Mutating a minibinder against a DUF6946 protein

The starting design is an 88-residue minibinder that lays its first strand along an exposed strand of its target, a DUF6946 domain-containing protein from Hyphomicrobiales. Every structure and binding outcome described here is a computational prediction, not a measurement.

Target sequence: MVAAEDVIPFLGRPSHWTIGRSAYETAHSWFDAAGRLPAALAALLATDPALAGAALERATFEKQTRLDDFGRPSQTDVLAEISTASGPAILAVEAKVDETFGPTVDEWRAEGSAGKAGRLAGLVARLGLDPHAVGPLRYQLLHRSAAALIEAGAAGIGDAILVVQSFSPPGLRAGFADFRTFTEAMGVPVREPGVLSGAVERGGTRLRFGWAQDAIRSERAAPA

Starting design: MSDEDDRRRRRILLKIRRELEEAAEKREPLLMIYAISPSRSAKSLEEFIEELRRLLEEFRERFNVELDFYQNEEGDIFYITIKMEPKR

Structure prediction before any mutation:
């Protein structure tokens, strides 16, 4: 029987499969949704009329997306295709409990290498970011956003959404300020959790951002 | 007969085939949920499941493949879970 526990082999360490941590909470939220989008994600998408009636078509866990020919792929916690009022869209989900988005670009590149410089140049170009202003942005947000655009292009789909599925308590939204800063740099600020950003066009794809406030499994209301 | 249902079924199978082939080419594991609206015909659904099982058999020589099929509580969604892992 295929179940949420089948995510365990994709994890860097088996100990990451722990109640209250992002791998466990994410996998169970998607399996518990029983063919629908998790409720917090559905509610977020509903804030944009263009995405009305968003419904899950497919979801792939721990999807790897090659960013360039030689570097490590970006790994999206859940990559989904959804149907919407405006047609299909790619939904790229980054799951968080209390984790940050890792290093800033400045921290990530401080060790220096030609490979990192080439990767960064590609990400900056794809995302339309100012190369002189990316230093304080979180590196993970760059490669996850690029992955969403790449996957949308590969599927022939003109809409992509990068969403943080946060299981953090409302008063402890770790990383939201960094996420907002990133979306401001993209020109489409997410001003508050639960409300989807406007769209920015990159390479023929409309890219949106959102922060879905979810809850850990033990605190989620049971479905009806 | 519903030509629309046949076209949807064919499209879904092509999407699943593409995902399986991509993972197989890269020799990567795959874990997927696929949501399907209810078919108007139980026979059409049975035919889809049989075609899907035949598709998965193409991969069983090199991969361990598991498929489960469910209906949600409301009855308005059938969904499929697919796990594929490279054999040692």
């Amino acid at each position: 029987m295929v179940a949420a526990e089948d995510v365990i082999p994709f994890l860097g360490r088996p100990s990451h499969w722990t109640i209250g941590r992002s791998a466990y909470e994410t996998a169970h939220s998607w399996f518990d949704a029983a063919g629908r989008l998790p409720a917090a994600l559905a509610a977020l998408l509903a804030t944009d009329p263009a995405l009305a009636g968003a419904a899950l078509e497919r979801a792939t866990f721990e999807k790897q997306t090659r960013l360039d020919d030689f570097g490590r792929p970006s790994q999206t916690d859940v990559l989904a295709e959804i149907s919407t009022a405006s047609g299909p869209a790619i939904l790229a989900v980054e799951a968080k409990v209390d984790e940050t988005f890792g290093p800033t670009v400045d921290e990530w590149r401080a060790e220096g290498s030609a490979g990192k410089a080439g990767r960064l140049a590609g990400l900056v170009a794809r995302l339309g970011l100012d190369p002189h202003a990316v230093g304080p942005l979180r590196y993970q947000l760059l490669h996850r956003s690029a992955a969403a655009l790449i996957e949308a292009g590969a599927a022939g789909i003109g809409d992509a959404i990068l969403v943080v599925q946060s299981f953090s308590p409302p008063g402890l939204r770790a990383g939201f300020a960094d996420f907002r800063t990133f979306t401001e740099a993209m020109g489409v600020p997410v001003r508050e959790p639960g409300v989807l950003s406007g769209a920015v066009e990159r390479g023929g794809t409309r890219l949106r951002f959102g922060w879905a406030q979810d809850a850990i499994r033990s605190e989620r209301a049971a479905p009806a | 007969m519903s030509d629309e249902d046949d076209r949807r079924r064919r499209r879904i199978l092509l999407k699943i085939r593409r995902e399986l082939e991509e993972a197989a080419e890269k020799r990567e594991p795959l874990l997927m949920i696929y949501a399907i609206s209810p078919s108007r015909s139980a026979k059409s659904l049975e035919e889809f499941i049989e075609e899907l099982r035949r598709l998965l058999e193409e991969f069983r020589e090199r991969f361990n493949v598991e498929l489960d099929f469910y209906q949600n509580e409301e009855g308005d969604i059938f969904y499929i879970t697919i796990k594929m892992e490279p054999k040692r």

Binder Leu31, Ile33 and Ala35 form backbone hydrogen bonds with target Phe61, Ala59 and Glu57, respectively. The Leu31 side chain nestles among target Asp6, Val7, Phe10, Phe31 and Phe61. From the binder's first helix, Lys15, Glu19 and Glu22 make salt bridges to target Glu81, Arg58 and Lys63. The binder's other strands and the loop between them cover the target's N-terminus and its Ala34–Arg36 loop. All mutations are in the binder, and each mutant is compared with the parent, the best design so far.

1. The mutant with E28D, L30H, A35V and E74N is expected to be a much weaker binder. It docks differently, with binder Asp28 pairing with target Arg13 and His30 hydrogen-bonding to the backbone of target Gly12. Binder Val35 loses the bond alanine made to target Glu57. A branched side chain may fit poorly at this end of the strand, though any of the mutations could contribute.

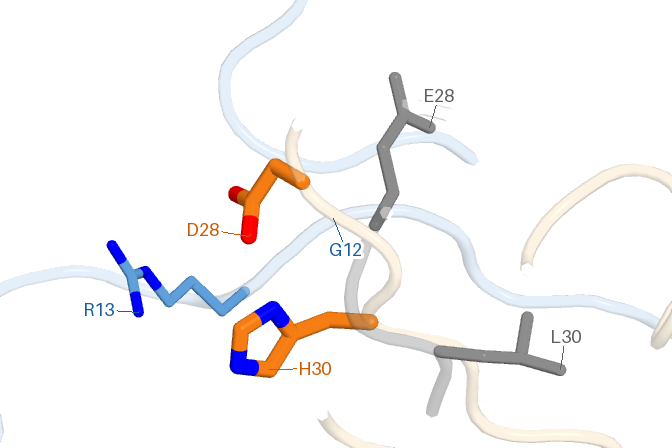
L30H and E28D near target Gly12 and Arg13, with the old binder laid onto the new pose, old side chains gray, new ones orange and target residues blue. Throughout, dashed lines are the polar contacts of just the one model drawn; the description keeps to bonds found in a majority of the models.

2. Combining E19D, L30N, L31M and A35Y is predicted to weaken binding greatly. No reliable pose emerges, so only the parent's contacts can guide us. Aspartate shortens the helix's reach toward target Arg58, methionine alters the main hydrophobic contact, and tyrosine may crowd target Gly35 and Leu56.

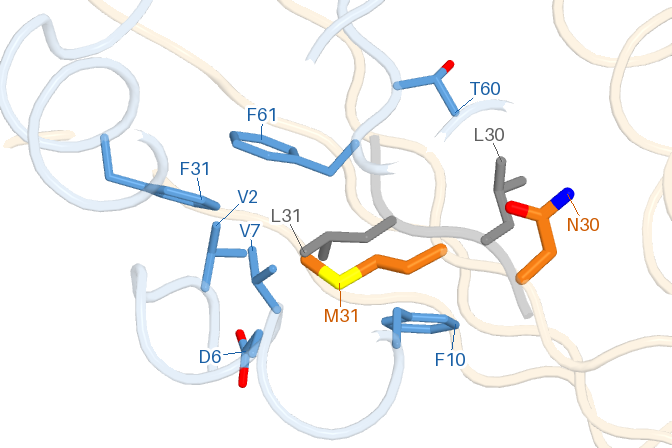
L31M and L30N with target Val7, Phe10, Phe31, Thr60 and Phe61.

3. For K15L, M32A, D68E and K83R, the predicted effect is positive. Binder Leu15 gives up the salt bridge to target Glu81 and leans on target Arg58, as Glu19 now does too. Binder Ala32 sits against target Thr60, which methionine only grazed. The longer Glu68 hydrogen-bonds to the backbone of target Met1, while Arg83 preserves the bridge to target Asp6. Closer packing plausibly explains the gain, but the credit is shared. This mutant becomes the parent.

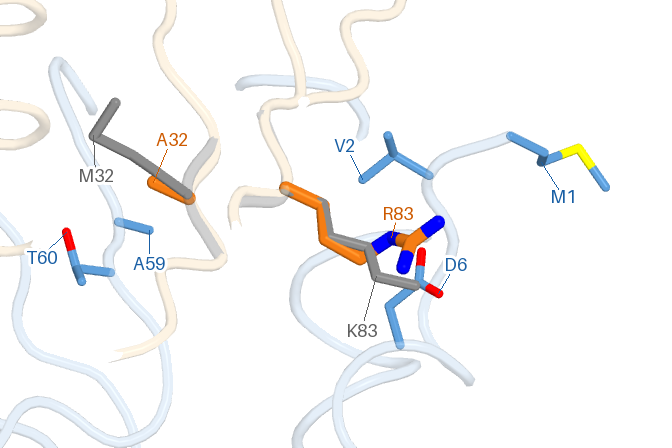
K83R and M32A with target Met1, Val2, Asp6, Ala59 and Thr60.

4. With R18L, L31F, A35G and Y79N, the predicted effect is strongly negative, and the binder has no dependable placement. Phenylalanine may be too bulky for the pocket that binder Leu31 fills. Glycine makes the paired strand more flexible, and asparagine removes the ring that covered target Ala34 and Gly35.

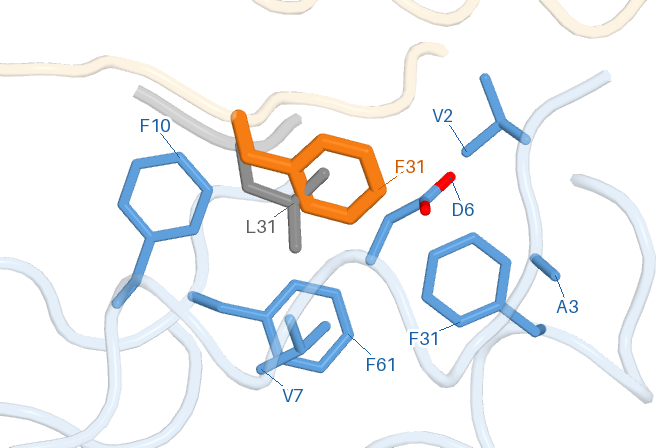
L31F with target Val7, Phe10, Phe31 and Phe61.

5. R11K, L31M and E74N together are expected to give a far weaker binder. Binder Met31 retains leucine's contacts and even reaches target Val2. However, Lys11 drops the salt bridge arginine made with target Glu57, and binder Asp76 lets go of target Arg36. These lost pairs may matter, as may methionine's flexibility, but the contacts hardly account for so large a decline.

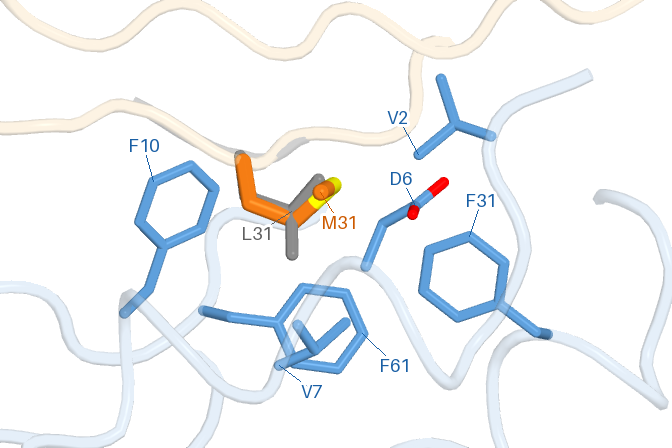
L31M with target Val2, Val7, Phe10, Phe31 and Phe61.

6. E22M, E28N, L31E and I77V are predicted to weaken binding sharply. The complex cannot be modelled with confidence. Glutamate at binder position 31 would put a charge among the target's phenylalanines and next to its Asp6, a likely penalty. Binder Met22 also cannot make the salt bridge to target Lys63.

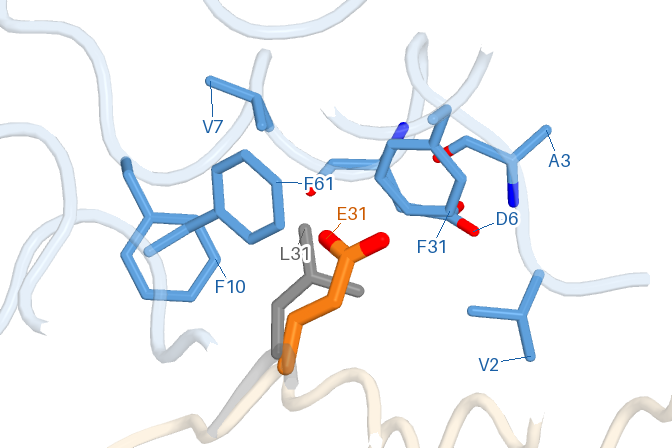
L31E, laid onto the parent's pose, with target Asp6, Phe10, Phe31 and Phe61.

7. A much weaker binder is expected from E19R, L31M and Y70I. Again the docking is uncertain. Binder Glu19 paired with target Arg58 and hydrogen-bonded to Thr60, so arginine here would turn attraction into repulsion. Binder Leu31 changes too, which prevents blaming the charge reversal alone.

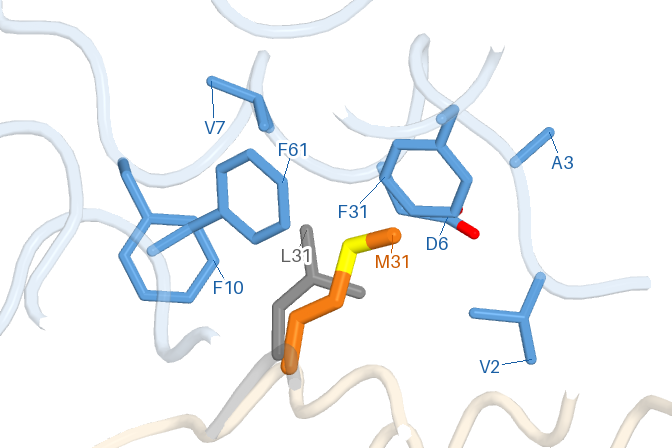
L31M, laid onto the parent's pose, with target Val7, Phe10, Phe31 and Phe61.

8. The predicted effect of E19Q, A32N, E74K and Y79P is severely negative. No convincing complex forms, even with binder Leu31 intact. Gln19 lacks the charge that matched target Arg58, and Lys74 brings a positive charge near target Arg36. Pro79 removes an aromatic contact and probably distorts the binder's third strand.

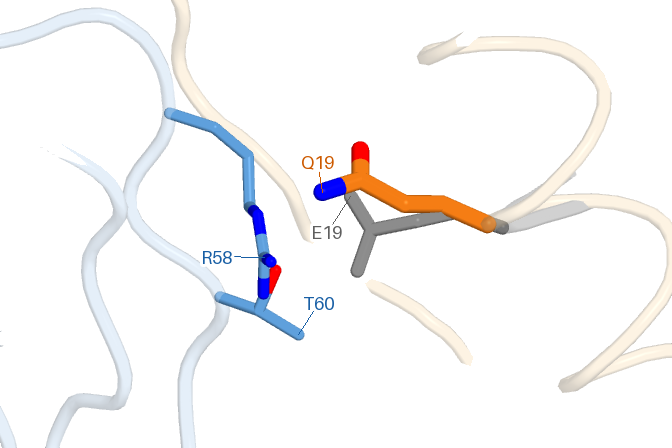
E19Q, laid onto the parent's pose, with target Arg58 and Thr60.

9. The mutant carrying L15W, E22Q, E68V and E74Q is expected to be a weaker binder. Binder Trp15 spreads over target Glu57, Arg58 and Glu81, while Glu19 stops packing against Arg58. Binder Gln22 trades a salt bridge for a hydrogen bond to target Lys63, and Val68 loses the bond to the target's Met1 backbone. The extra bulk apparently fails to repay these polar losses.

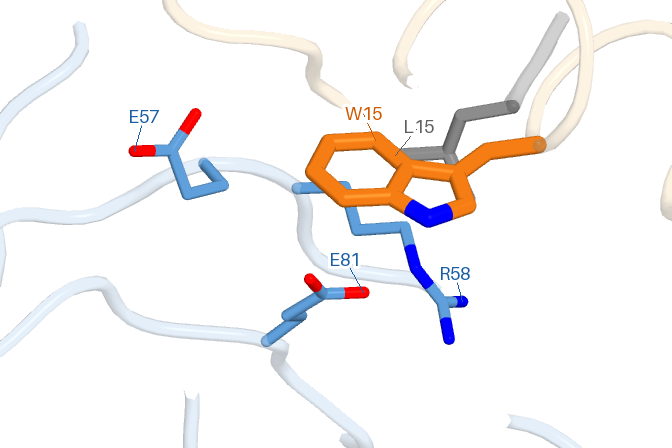
L15W with target Glu57, Arg58 and Glu81.

10. E19L, L31V, Y79W and T81F have a large negative predicted effect. The model offers no trustworthy pose. Binder Leu19 cannot pair with target Arg58, and valine probably underfills the leucine pocket. The larger rings at binder positions 79 and 81 may crowd the target's Ala34–Gly35 and Val2–Phe31 surfaces.

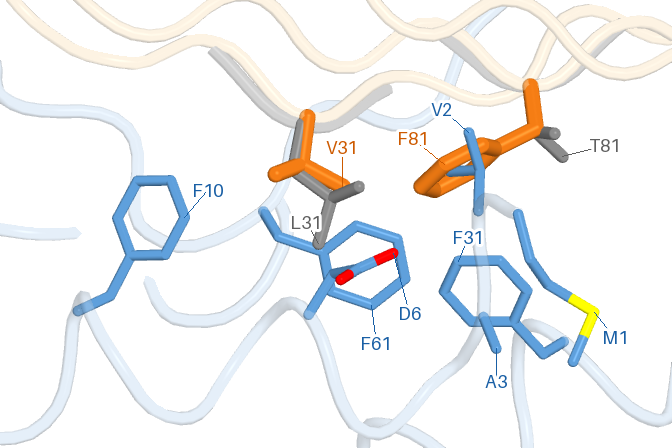
L31V and T81F, laid onto the parent's pose, with target Val2, Phe10, Phe31 and Phe61.

11. Y34F, Y70K and I77Q are predicted to strengthen binding. Binder Phe34 rests on target Arg58 as tyrosine did, so the hydroxyl seems dispensable. Lys70 hydrogen-bonds to the backbone of target Val2, which tyrosine merely brushed, although binder Glu68 loses its bond to target Met1. Gln77 still covers target Gly35 and Arg36, and its polar tip may suit that loop. The contributions cannot be separated, and all these mutations pass into the new parent.

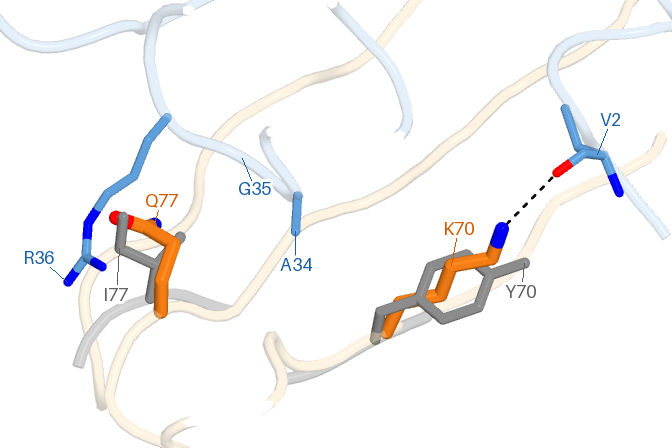
I77Q and Y70K with target Val2, Ala34, Gly35 and Arg36.

12. With S37P, T81L and E85D, the predicted effect is neutral. Binder positions 37 and 85 make no lasting contact before or after. Leu81 touches target Val2 and Phe31 just as threonine did. Binder Ile33 gains contact with target Trp30, while Lys70 loses its backbone bond. The parent stays.

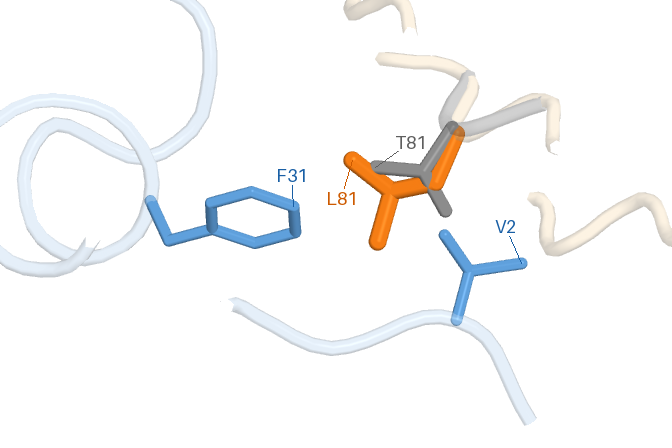
T81L with target Val2 and Phe31.

13. A24S, I49V and T81L are predicted to leave binding essentially unchanged. The first two lie in the binder's helices, off the interface. Leu81 comes with the same exchange as before, gaining the Ile33 contact with target Trp30 and losing the Lys70 bond to target Val2. Leucine thus seems tolerated here without benefit, and is not kept.

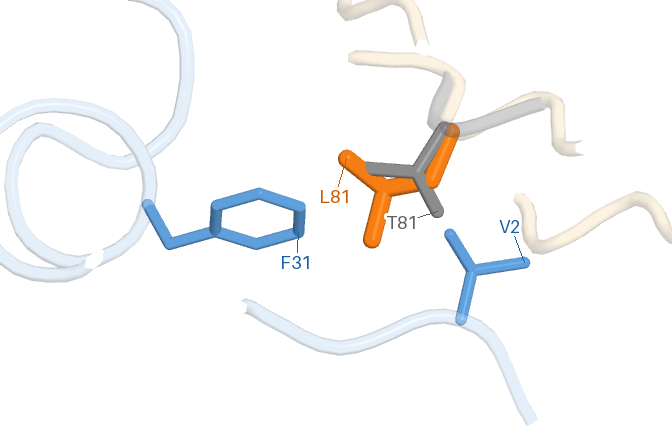
T81L beside target Val2 and Phe31.

14. A32G, E68I, K70L and Q77I make what is expected to be a far weaker binder. Binder Ile68 and Leu70 cannot supply the side-chain hydrogen bonds to the target's Val2 backbone, and Gly32 may loosen the paired strand. Ile77 keeps the same loop contacts. In the binder's helix, Arg11 switches from target Glu57 to Glu81, which Arg18 releases. Losing the polar hold on the N-terminus is a plausible cause.

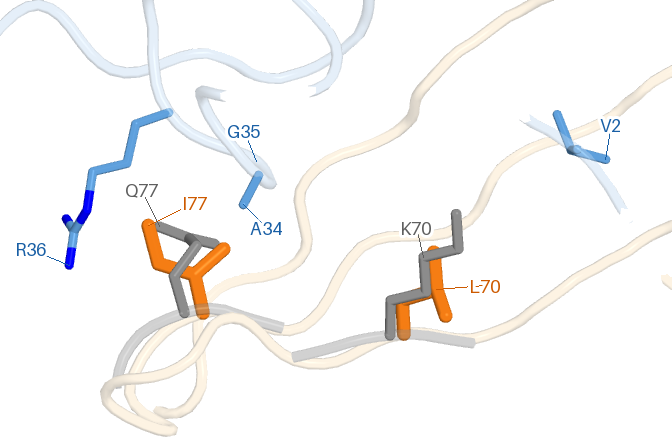
Q77I and K70L with target Val2, Ala34, Gly35 and Arg36.

15. No appreciable change in binding is predicted for P29R, A35S and E61G. Binder Arg29 keeps the contact with target Phe10 and adds Pro9. Ser35 preserves the strand pairing and hydrogen-bonds to the backbones of target Gly35 and Leu56, while binder position 61 remains off the interface. The added contacts bring no net gain, so the parent stands.

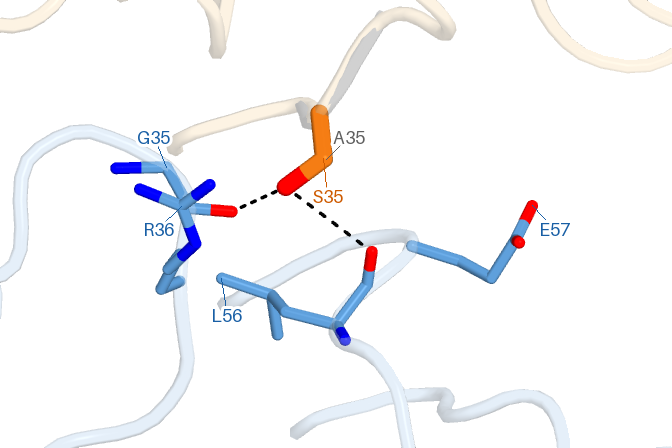
A35S with target Gly35, Arg36, Leu56 and Glu57.

16. E19D, F34E, D76E and R83Y are predicted to weaken binding. Binder Asp19 still pairs with target Arg58 but loses its packing there and its bond to Thr60. Glu34 swaps ring packing for another bridge to that arginine, and Glu76 keeps the bridge to target Arg36. Binder Tyr83 forfeits the salt bridge to target Asp6 and the bond to Met1, and Arg11 releases target Glu57. More charge around target Arg58 does not seem to compensate.

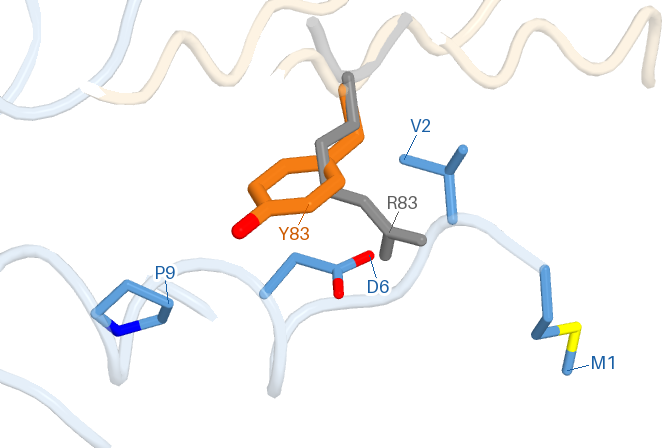
R83Y with target Met1, Val2, Asp6 and Pro9.

17. For E19K, F34M and E68M, the predicted effect is heavily negative. The binder finds no well-defined position. Its Lys19 would face target Arg58 with the same charge, while Met34 removes the ring from that arginine. Met68 gives up glutamate's hydrogen bond to the target's N-terminal backbone.

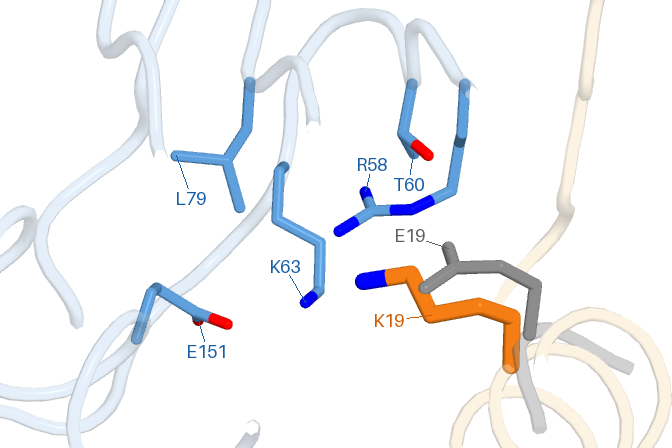
E19K, laid onto the parent's pose, with target Arg58, Thr60 and Lys63.

18. L15I, P29F, I82V and R83F are expected to yield a weaker binder. Binder Ile15 contacts target Arg58, Phe29 covers target Pro9 and Phe10, and Val82 stays peripheral. Phe83 still lies against target Val2 and Asp6 but makes neither the salt bridge nor the bond to Met1. That echoes the tyrosine mutant and suggests the charge matters, although the helix's salt bridges also rearrange.

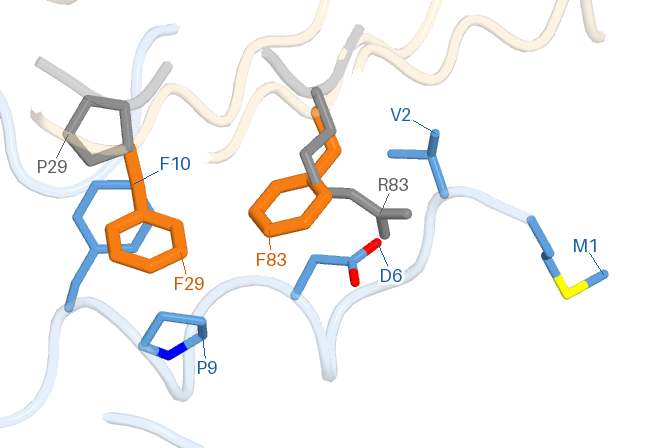
R83F and P29F with target Met1, Val2, Asp6, Pro9 and Phe10.

The best design is mutant 11, which carries K15L, M32A, Y34F, D68E, Y70K, I77Q and K83R. Its interface is modelled confidently, and it is expected to be a stronger binder than the start.

Final design: MSDEDDRRRRRILLLIRRELEEAAEKREPLLAIFAISPSRSAKSLEEFIEELRRLLEEFRERFNVELEFKQNEEGDQFYITIRMEPKR

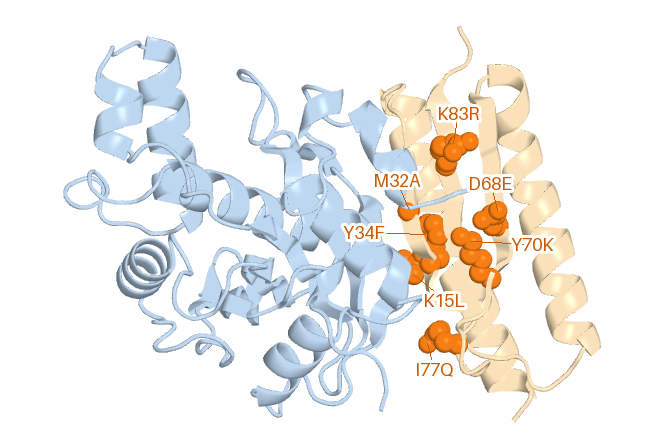
The final complex, with the target pale blue, the binder pale orange and side chains that differ from the start shown as orange spheres.

The predictions favor a binder strand paired with target residues 57–61, with leucine at binder position 31 and Ile33 beside it on the target's aromatic patch. Position 35 suits a small side chain, alanine or serine. Target Arg58 is best met by glutamate at binder position 19 and an aromatic ring at 34. Every mutant that replaces Leu31 or Glu19 fares worse, though always alongside other mutations.

Around this core, the predictions favor polar partners: binder Arg11 for target Glu57, Glu22 for Lys63, Asp76 for Arg36, and lysine or arginine at binder position 83 for Asp6. Binder Glu68 and Lys70 suit the target's N-terminal backbone, while Tyr79 and Gln77 cover its Ala34–Arg36 loop. Binder positions 29 and 81 allow some latitude. The changes to avoid appear to be charge in the leucine pocket, positive charge facing target Arg58, glycine or proline in the contacting strands, and hydrophobic replacements for the polar groups that hold the target's N-terminus.